# Side-chain changes in a nanobody against an ArsR-type domain

The starting design is a 123-residue nanobody (VHH) modelled against a largely helical site on an HTH ArsR-type domain-containing protein from Bacteria candidate phyla.

Target: MNNLQLHEQYLKVLASKKRLHILLYLRRNKLATVNELADAIDLKKQATSKHLRILRLAKIVKPNKKGLFVKYRLALPQEKMVRQVLSVIQ

Starting nanobody: QVQLVESGGGLVQAGGSLRLSCAASGSIYNILRMGWYRQAPGKERELVAAISVFDDIKYADSVKGRFTISRDNAKNTVYLQMNSLKPEDTAVYYCNFRQRNRNYGRGSIITYWGKGTPVTVSS

Computed backbone of the complex, before any changes:
């Protein structure tokens, strides 16, 4: 995959107000469950989970099981394009 | 230990306006969502409007275009501007805050309710 194709893929993943809000929330709060993200972005749990799956498959967020709950966090190290977009839209 | 206090209800003629306020006090921690619900006599409590921490707004179909929800984060206050009131809007209005639990490793969300403020719209 060439560099332009990779940039296009990240831009497509980031082209969602709801996904950008998930990322901003996680940057501010470090960890969140699906239910908390659903409340924060005003979506149902299932729709929120679909957004998280898109972000997870792109390796932008990671699931982190703590006890009985799955919590999501921003992946580290984070892709440069993702960092730059979040710094601009904050 | 969050206490919600509604104000701004009362009696108003059809076509009139009211502005409801709900101020939160106490152990406020990471509010996720705020909203207004109402309950008319003999009916179940229903969502009127909600606003998220990112200002995503939802309205019941029956109030769209007439009601406006807003918030003031500095005052931990949510507002409901109610215009073009109809007798069908007569109800007790409750504010609702959904907050992240401080012992968050357990994944809890804490929901707080106000005691309600009556609104009566006469024809």
């Amino acid at each position: 995959m060439n560099n332009l194709q990779l940039h296009e893929q990240y831009l497509k993943v980031l082209a969602s107000k709801k996904r950008l809000h998930i990322l901003l929330y996680l940057r501010r709060n470090k960890l969140a469950t699906v239910n908390e993200l659903a409340d924060a972005i005003d979506l149902k749990k299932q729709a929120t989970s679909k957004h998280l799956r898109i972000l997870r498959l792109a390796k932008i967020v990671k699931p982190n099981k703590k006890g009985l709950f799955v919590k999501y966090r921003l992946a580290l190290p984070q892709e440069k394009m993702v960092r730059q977009v979040l710094s601009v839209i904050q | 230990q969050v206490q919600l206090v509604e104000s701004g209800g009362g009696l108003v003629q059809a076509g009139g306006s009211l502005r409801l306020s709900c101020a939160a006090s106490g152990s406020i921690y990471n509010i996720l969502r705020m909203g207004w619900y109402r309950q008319a006599p003999g009916k179940e409590r229903e969502l009127v409007a909600a606003i998220s921490v990112f200002d995503d707004i939802k309205y019941a179909d029956s109030v769209k275009g007439r009601f406006t929800i807003s918030r003031d984060n500095a005052k931990n206050t949510v507002y409901l501007q109610m215009n073009s009131l109809k007798p069908e809007d007569t109800a007790v209005y409750y504010c609702n805050f959904r907050q992240r639990n401080r012992n968050y490793g357990r994944g809890s969300i804490i929901t707080y309710w106000g005691k309600g403020t009556p609104v009566t719209v006469s024809s």

Residues are numbered sequentially along each chain, not by an antibody scheme. All structures and binding outcomes here are computed, and none has been tested experimentally.

In CDR1, Leu32 lies against target Tyr25, Glu36 and Asp39, while Arg33 forms a salt bridge with target Asp42. CDR2 sets Phe54 among target His21, Leu24, Tyr25, Ala40 and Ile41, and pairs Asp56 with target Lys17 and Lys18 and Lys58 with target Asp42. In CDR3, Arg98 pairs with target Asp39, while Arg100 and Tyr104 engage target Glu36.

Each variant is built from, and compared with, the best design so far, called the parent.

## 1. Asp56Thr

Asp56Thr is expected to leave the complex about as stable as the parent's. Threonine gives up the salt bridges to target Lys17 and Lys18 and rests against target Asp42. Binder Tyr104 loses its hydrogen bond to target Glu36, while binder Ile109 reaches target Asp39. The charge at position 56 appears dispensable, but with no advantage the change is set aside.

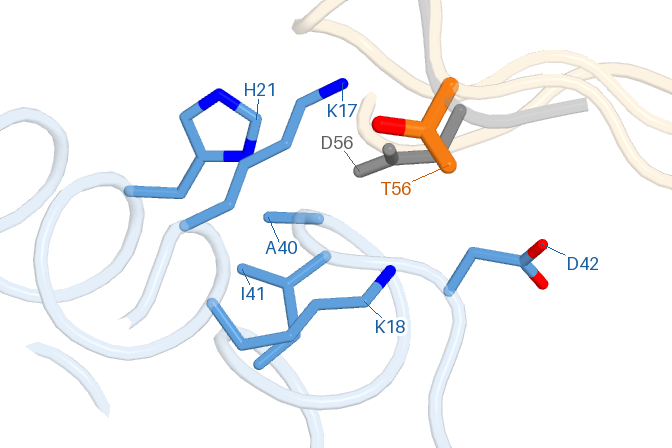
Asp56Thr near target Lys17, Lys18 and Asp42, with the old side chain in gray, the new one in orange and target residues in blue. Dashes in these pictures mark polar contacts in a single prediction; the text counts only contacts that most of the models share.

## 2. Asp56Glu

For predicted binding, Asp56Glu is neutral. The longer acid keeps the salt bridges to target Lys17 and Lys18 and adds contact with target His21, although binder Lys58 no longer pairs with target Asp42. Position 56 seems tolerant of both length and charge. Asp56 stays.

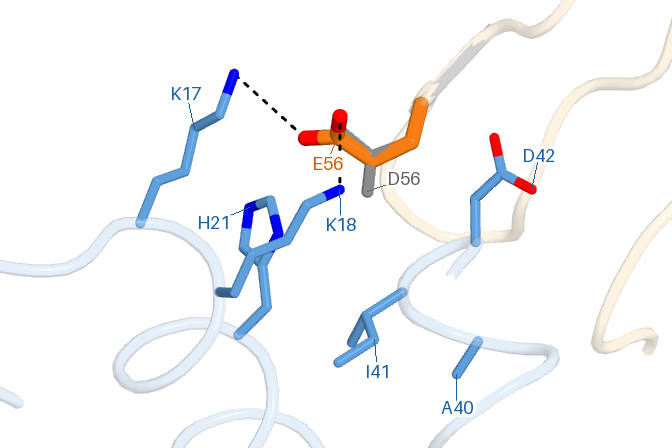
Asp56Glu with target Lys17, Lys18, His21 and Asp42.

## 3. Ser108Asp

After Ser108Asp, the binder is predicted to show a large gain in affinity. This CDR3 serine only grazes target Glu36, whereas aspartate hydrogen-bonds to target Thr33 and Asn35 and fits against them and Phe69. A carboxylate is a good acceptor for hydroxyl and amide donors, and these bonds probably outweigh the one lost between binder Asn30 and target Asn29. This variant becomes the parent.

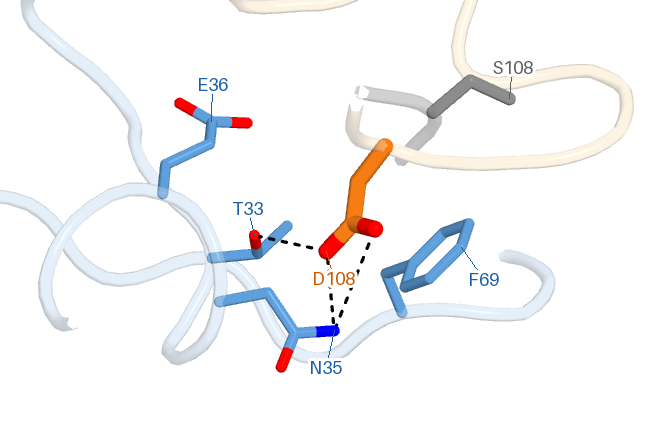
Ser108Asp with target Thr33, Asn35, Glu36 and Phe69.

## 4. Asp108Met

Asp108Met is expected to weaken the complex greatly. The binder can no longer be placed reliably, so its new contacts are unknown. Methionine is longer and largely nonpolar, and presumably cannot replace the hydrogen bonds to target Thr33 and Asn35. The change is discarded.

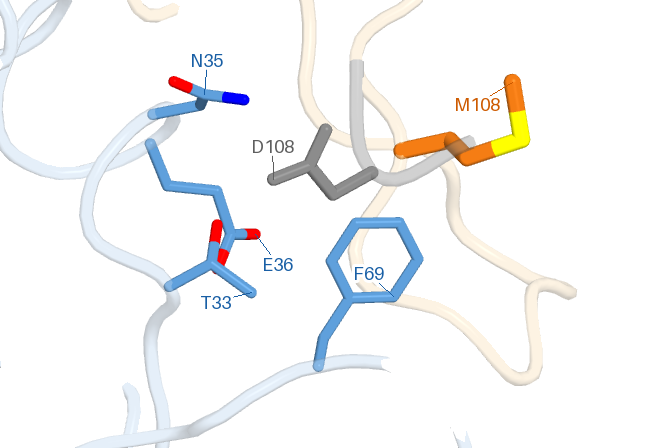
Asp108Met beside target Thr33, Asn35 and Phe69.

## 5. Asp108Gly

As far as modelled binding goes, Asp108Gly is highly detrimental. Again no dependable binding orientation emerges. Glycine has no side chain to offer target Thr33, Asn35 or Phe69, and may also loosen the loop, so excess bulk is unlikely to be the only problem with replacing aspartate. Asp108 is retained.

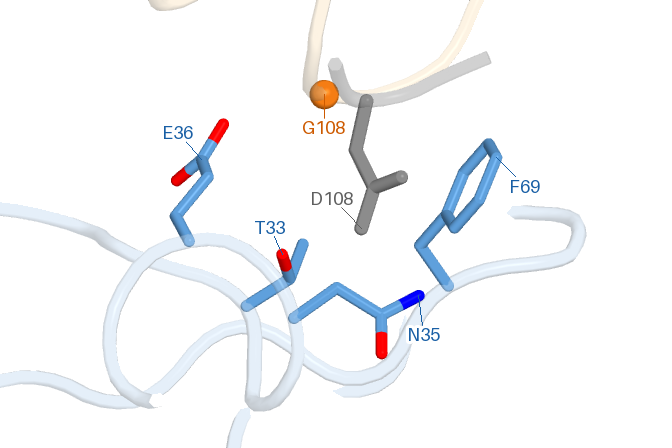
Asp108Gly beside target Thr33, Asn35 and Phe69.

## 6. Arg33Tyr

Arg33Tyr brings a large predicted loss in affinity, and the binder's position becomes uncertain. In the parent, this CDR1 arginine lies along target Asp39 and forms a salt bridge with target Asp42. A rigid, neutral ring is probably a poor substitute for a flexible cation beside these acids. Arg33 stays.

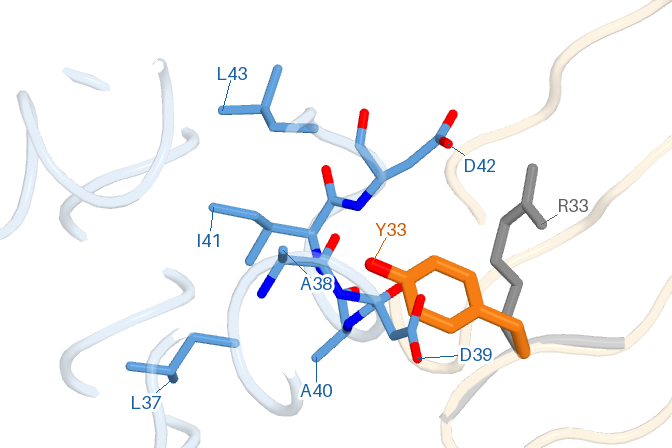
Arg33Tyr laid onto the parent's pose, near target Asp39 and Asp42.

## 7. Val53Ile

Val53Ile is expected to leave the strength of the complex essentially unchanged. Either side chain rests on target Ala40, suggesting that the extra carbon finds little to do. Elsewhere, binder Asn30 gains hydrogen bonds to target Tyr25 and Asn29, while binder Asp56 loses its salt bridge to target Lys17. The parent keeps Val53.

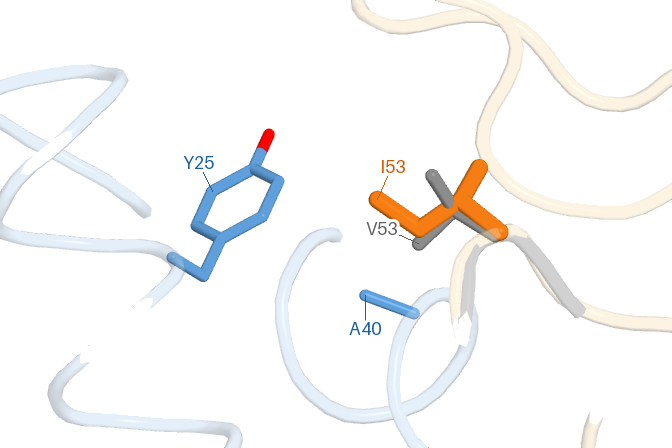
Val53Ile with target Tyr25 and Ala40.

## 8. Asn30Asp/Arg98Ser/Tyr104Trp

For predicted binding, Asn30Asp/Arg98Ser/Tyr104Trp is detrimental. Position 30 goes from brushing target Asn29 to having no persistent contact. Ser98 hydrogen-bonds to target Asp39 in place of arginine's salt bridge. Trp104 still touches target Glu36 and Lys71 and adds Leu31, but loses Thr33, Phe69 and the hydrogen bond to Glu36.

Weaker pairing with the target's acids is a plausible cause, although the individual changes cannot be separated. None is kept.

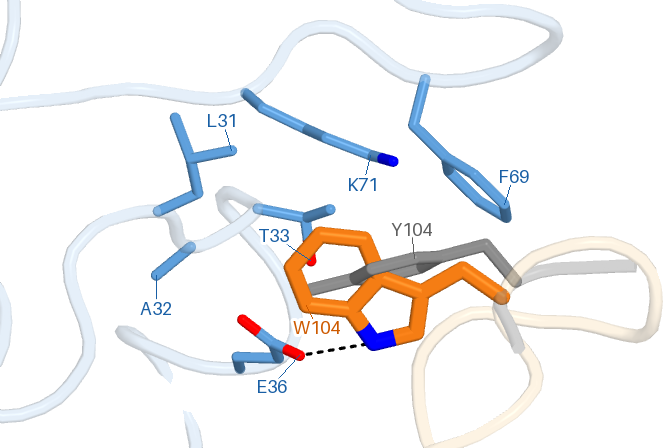
Tyr104Trp with target Leu31, Thr33, Glu36, Phe69 and Lys71.

## 9. Phe54Tyr/Gly105Ser/Asp108Ser

After Phe54Tyr/Gly105Ser/Asp108Ser, computed affinity falls sharply, and no trustworthy arrangement of the complex is found. Tyr54 brings a hydroxyl to the largely nonpolar patch around target Leu24 and Ile41. Ser105 replaces a flexible glycine that skims target Leu68, and Ser108 undoes the gainful change of variant 3. That reversal probably contributes, but the other changes may also matter. The parent stands.

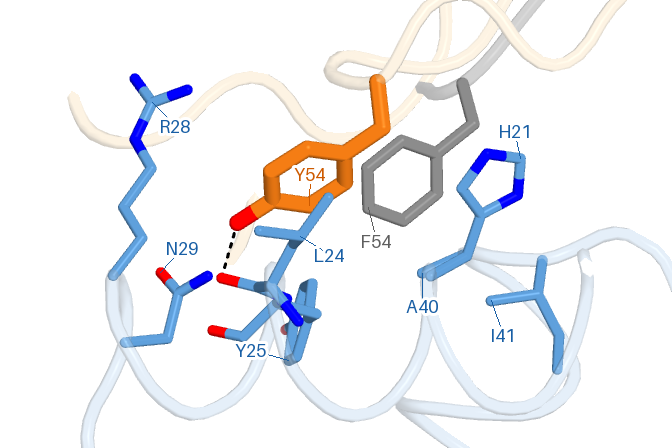
Phe54Tyr among target His21, Leu24, Tyr25, Ala40 and Ile41.

## 10. Asp108Thr

Asp108Thr is expected to destabilize the complex severely, leaving the binding mode unresolved. Threonine can form hydrogen bonds, but it is neutral and branches close to the backbone. Taken with serine, methionine and glycine, it suggests that target Thr33 and Asn35 favor the reach and charge of aspartate over polarity alone. Asp108 remains.

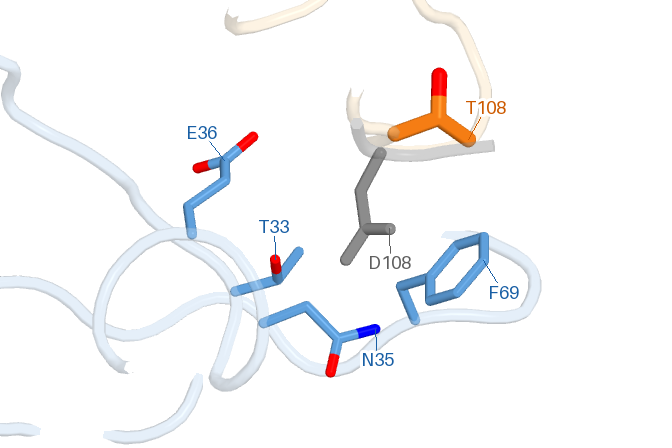
Asp108Thr beside target Thr33, Asn35 and Phe69.

## 11. Phe54Leu

In terms of predicted binding, Phe54Leu is unfavorable. Leucine keeps contact with target His21 and Ala40 but loses Leu24, Tyr25 and Ile41. Its neighbors gain contacts: Ser52 with target Ala40, Val53 with target Tyr25, and Asp56 through a hydrogen bond to target His21. These apparently cannot make up for the broad aromatic ring, and Phe54 is kept.

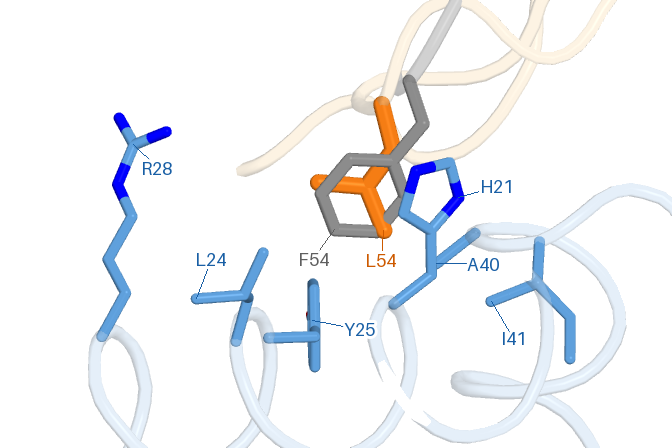
Phe54Leu among target His21, Leu24, Tyr25, Ala40 and Ile41.

## 12. Arg33His

With Arg33His, the binder is predicted to lose much of its affinity, and it has no well-defined placement. Histidine is shorter than arginine and mostly uncharged at neutral pH. Like the tyrosine variant, this points to a need for a long cation that can lie along target Asp39 and reach Asp42. The change is dropped.

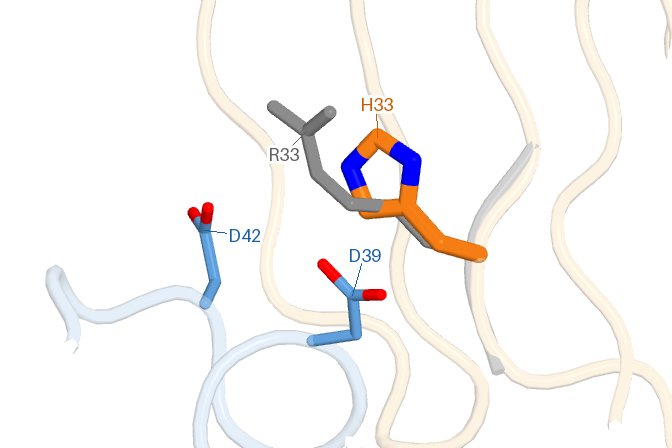
Arg33His laid onto the parent's pose, near target Asp39 and Asp42.

## 13. Lys58Arg

Lys58Arg is expected to strengthen the complex. Although this CDR2 lysine pairs with target Asp42 in the starting design, it makes only glancing contact in the current parent. Arginine restores the salt bridge, probably because its longer side chain and broad guanidinium group meet the carboxylate more easily. This variant becomes the parent.

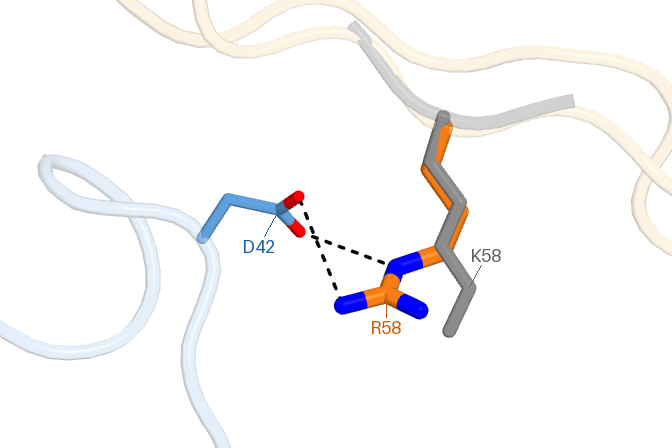
Lys58Arg with target Asp42.

## 14. Ile28Val/Ser52Ala/Asp55Gly

As far as predicted binding goes, Ile28Val/Ser52Ala/Asp55Gly is beneficial. Positions 28 and 55 have no lasting target contact before or after. Ala52 gives up serine's hydrogen bond to the backbone of target Ala40 and sits only lightly against target Asp39, Ala40 and Asp42.

The contacts do not explain the gain. Glycine might ease the CDR2 turn, or removing an acid might reduce repulsion from the target, but no change is tested alone. All three pass into the new parent.

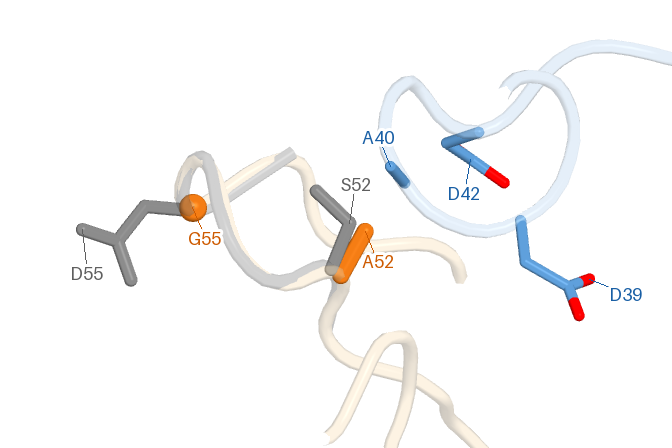
Ser52Ala and Asp55Gly near target Asp39, Ala40 and Asp42.

## 15. Arg58Thr/Arg100Tyr/Asp108Asn

After Arg58Thr/Arg100Tyr/Asp108Asn, predicted affinity drops steeply, and the modelled complex is too uncertain to read contacts from. In the parent, Arg58 pairs with target Asp42, and Arg100 pairs with target Glu36 while hydrogen-bonding to the backbone of target Asn29 and Leu31. Asp108 bonds to target Thr33 and Asn35. Every replacement removes a charge, so any of them could be responsible. The set is rejected.

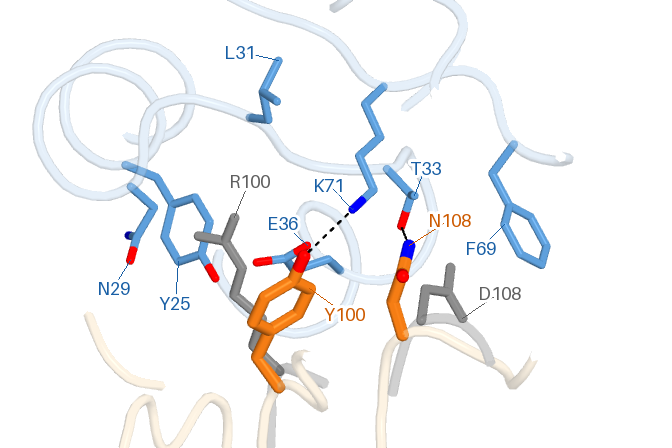
Arg100Tyr and Asp108Asn with target Asn29, Leu31, Thr33, Glu36 and Phe69.

## 16. Phe54Leu

Phe54Leu, now made in the updated parent, is expected to weaken the complex greatly. Leucine retains only target His21, and binder Asn30 and Arg100 lose their hydrogen bonds to target Asn29. Binder Asp56 gains a salt bridge to target Lys17 and binder Arg58 settles against target Asp42, seemingly to little benefit. The penalty exceeds that in variant 11, but in both backgrounds leucine appears to cover this patch poorly. Phe54 stays.

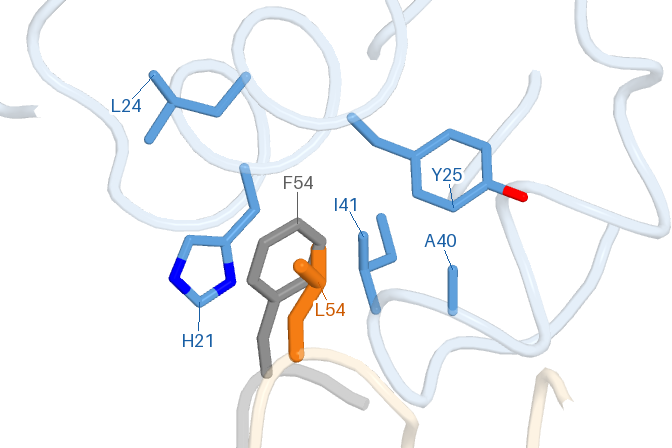
Phe54Leu with target His21, Leu24, Tyr25, Ala40 and Ile41.

## 17. Arg58Tyr

For modelled binding, Arg58Tyr is detrimental. The salt bridge to target Asp42 gives way to a faint touch from tyrosine. Since lysine also does less well, the position seems to reward a firmly made ion pair more than bulk or charge alone. Arg58 is retained.

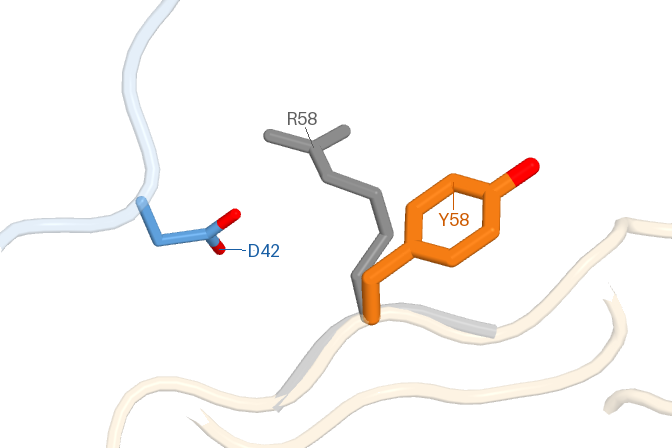
Arg58Tyr with target Asp42.

## 18. Ile109Phe

After Ile109Phe, the binder is predicted to suffer a large loss in affinity. Isoleucine nestles against target Asn35 and Glu36, whereas phenylalanine merely brushes target Asp39. Binder Tyr104 loses its contact with target Thr33 and its hydrogen bond to Glu36, and binder Leu32 leaves target Asp39.

Binder Arg33 gains a salt bridge to target Asp39, and binder Arg58 and Arg100 add contact with target Asp42 and Asn29, respectively. Even so, the ring probably fits too poorly and displaces its neighbors. Ile109 stays.

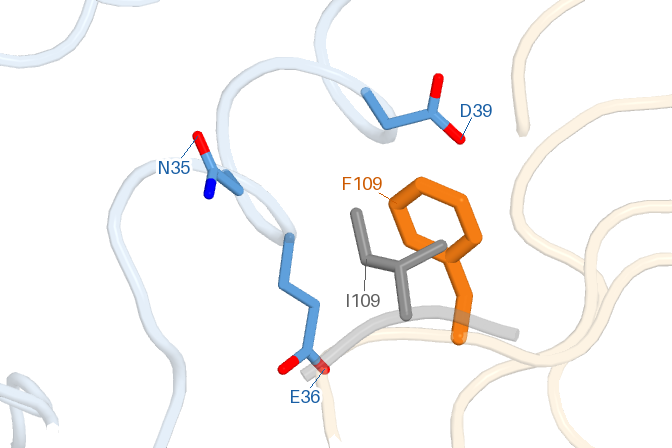
Ile109Phe with target Asn35, Glu36 and Asp39.

## The final design

The best design overall is variant 14, which carries Ile28Val/Ser52Ala/Asp55Gly/Lys58Arg/Ser108Asp. Its interface is modelled with confidence, and it is predicted to bind far better than the starting design.

Final nanobody: QVQLVESGGGLVQAGGSLRLSCAASGSVYNILRMGWYRQAPGKERELVAAIAVFGDIRYADSVKGRFTISRDNAKNTVYLQMNSLKPEDTAVYYCNFRQRNRNYGRGDIITYWGKGTPVTVSS

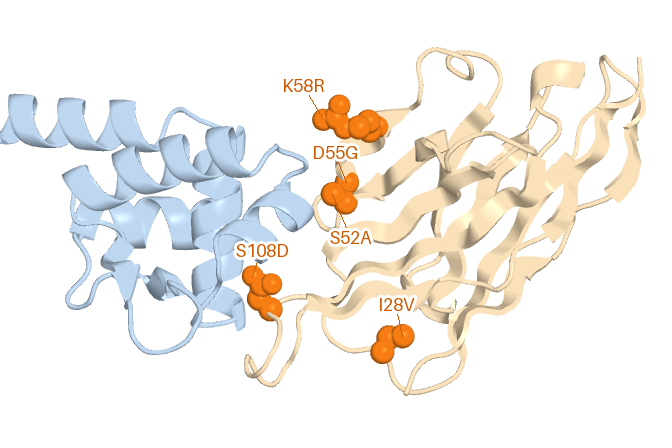
The final complex, with the target in pale blue, the binder in pale orange and side chains that differ from the start as orange spheres.

## What the target favors

The predictions favor a binder that meets the target's acids with arginines. Arg33 and Arg58 pair with target Asp42, Arg98 with target Asp39, and Arg100 with target Glu36, although only positions 33 and 58 are tested singly.

They also favor aspartate at position 108 to accept hydrogen bonds from target Thr33 and Asn35, and phenylalanine at 54 to span target His21, Leu24, Tyr25, Ala40 and Ile41. A compact, branched Ile109 suits target Asn35 and Glu36, where Tyr104 adds a hydrogen bond to the glutamate. Positions 53 and 56 allow some latitude, and Val28, Ala52 and Gly55 are supported only as a group.

The models argue against neutral replacements for Asp108, uncharged rings in place of Arg33 or Arg58, shrinking Phe54 to leucine, and enlarging Ile109 to phenylalanine.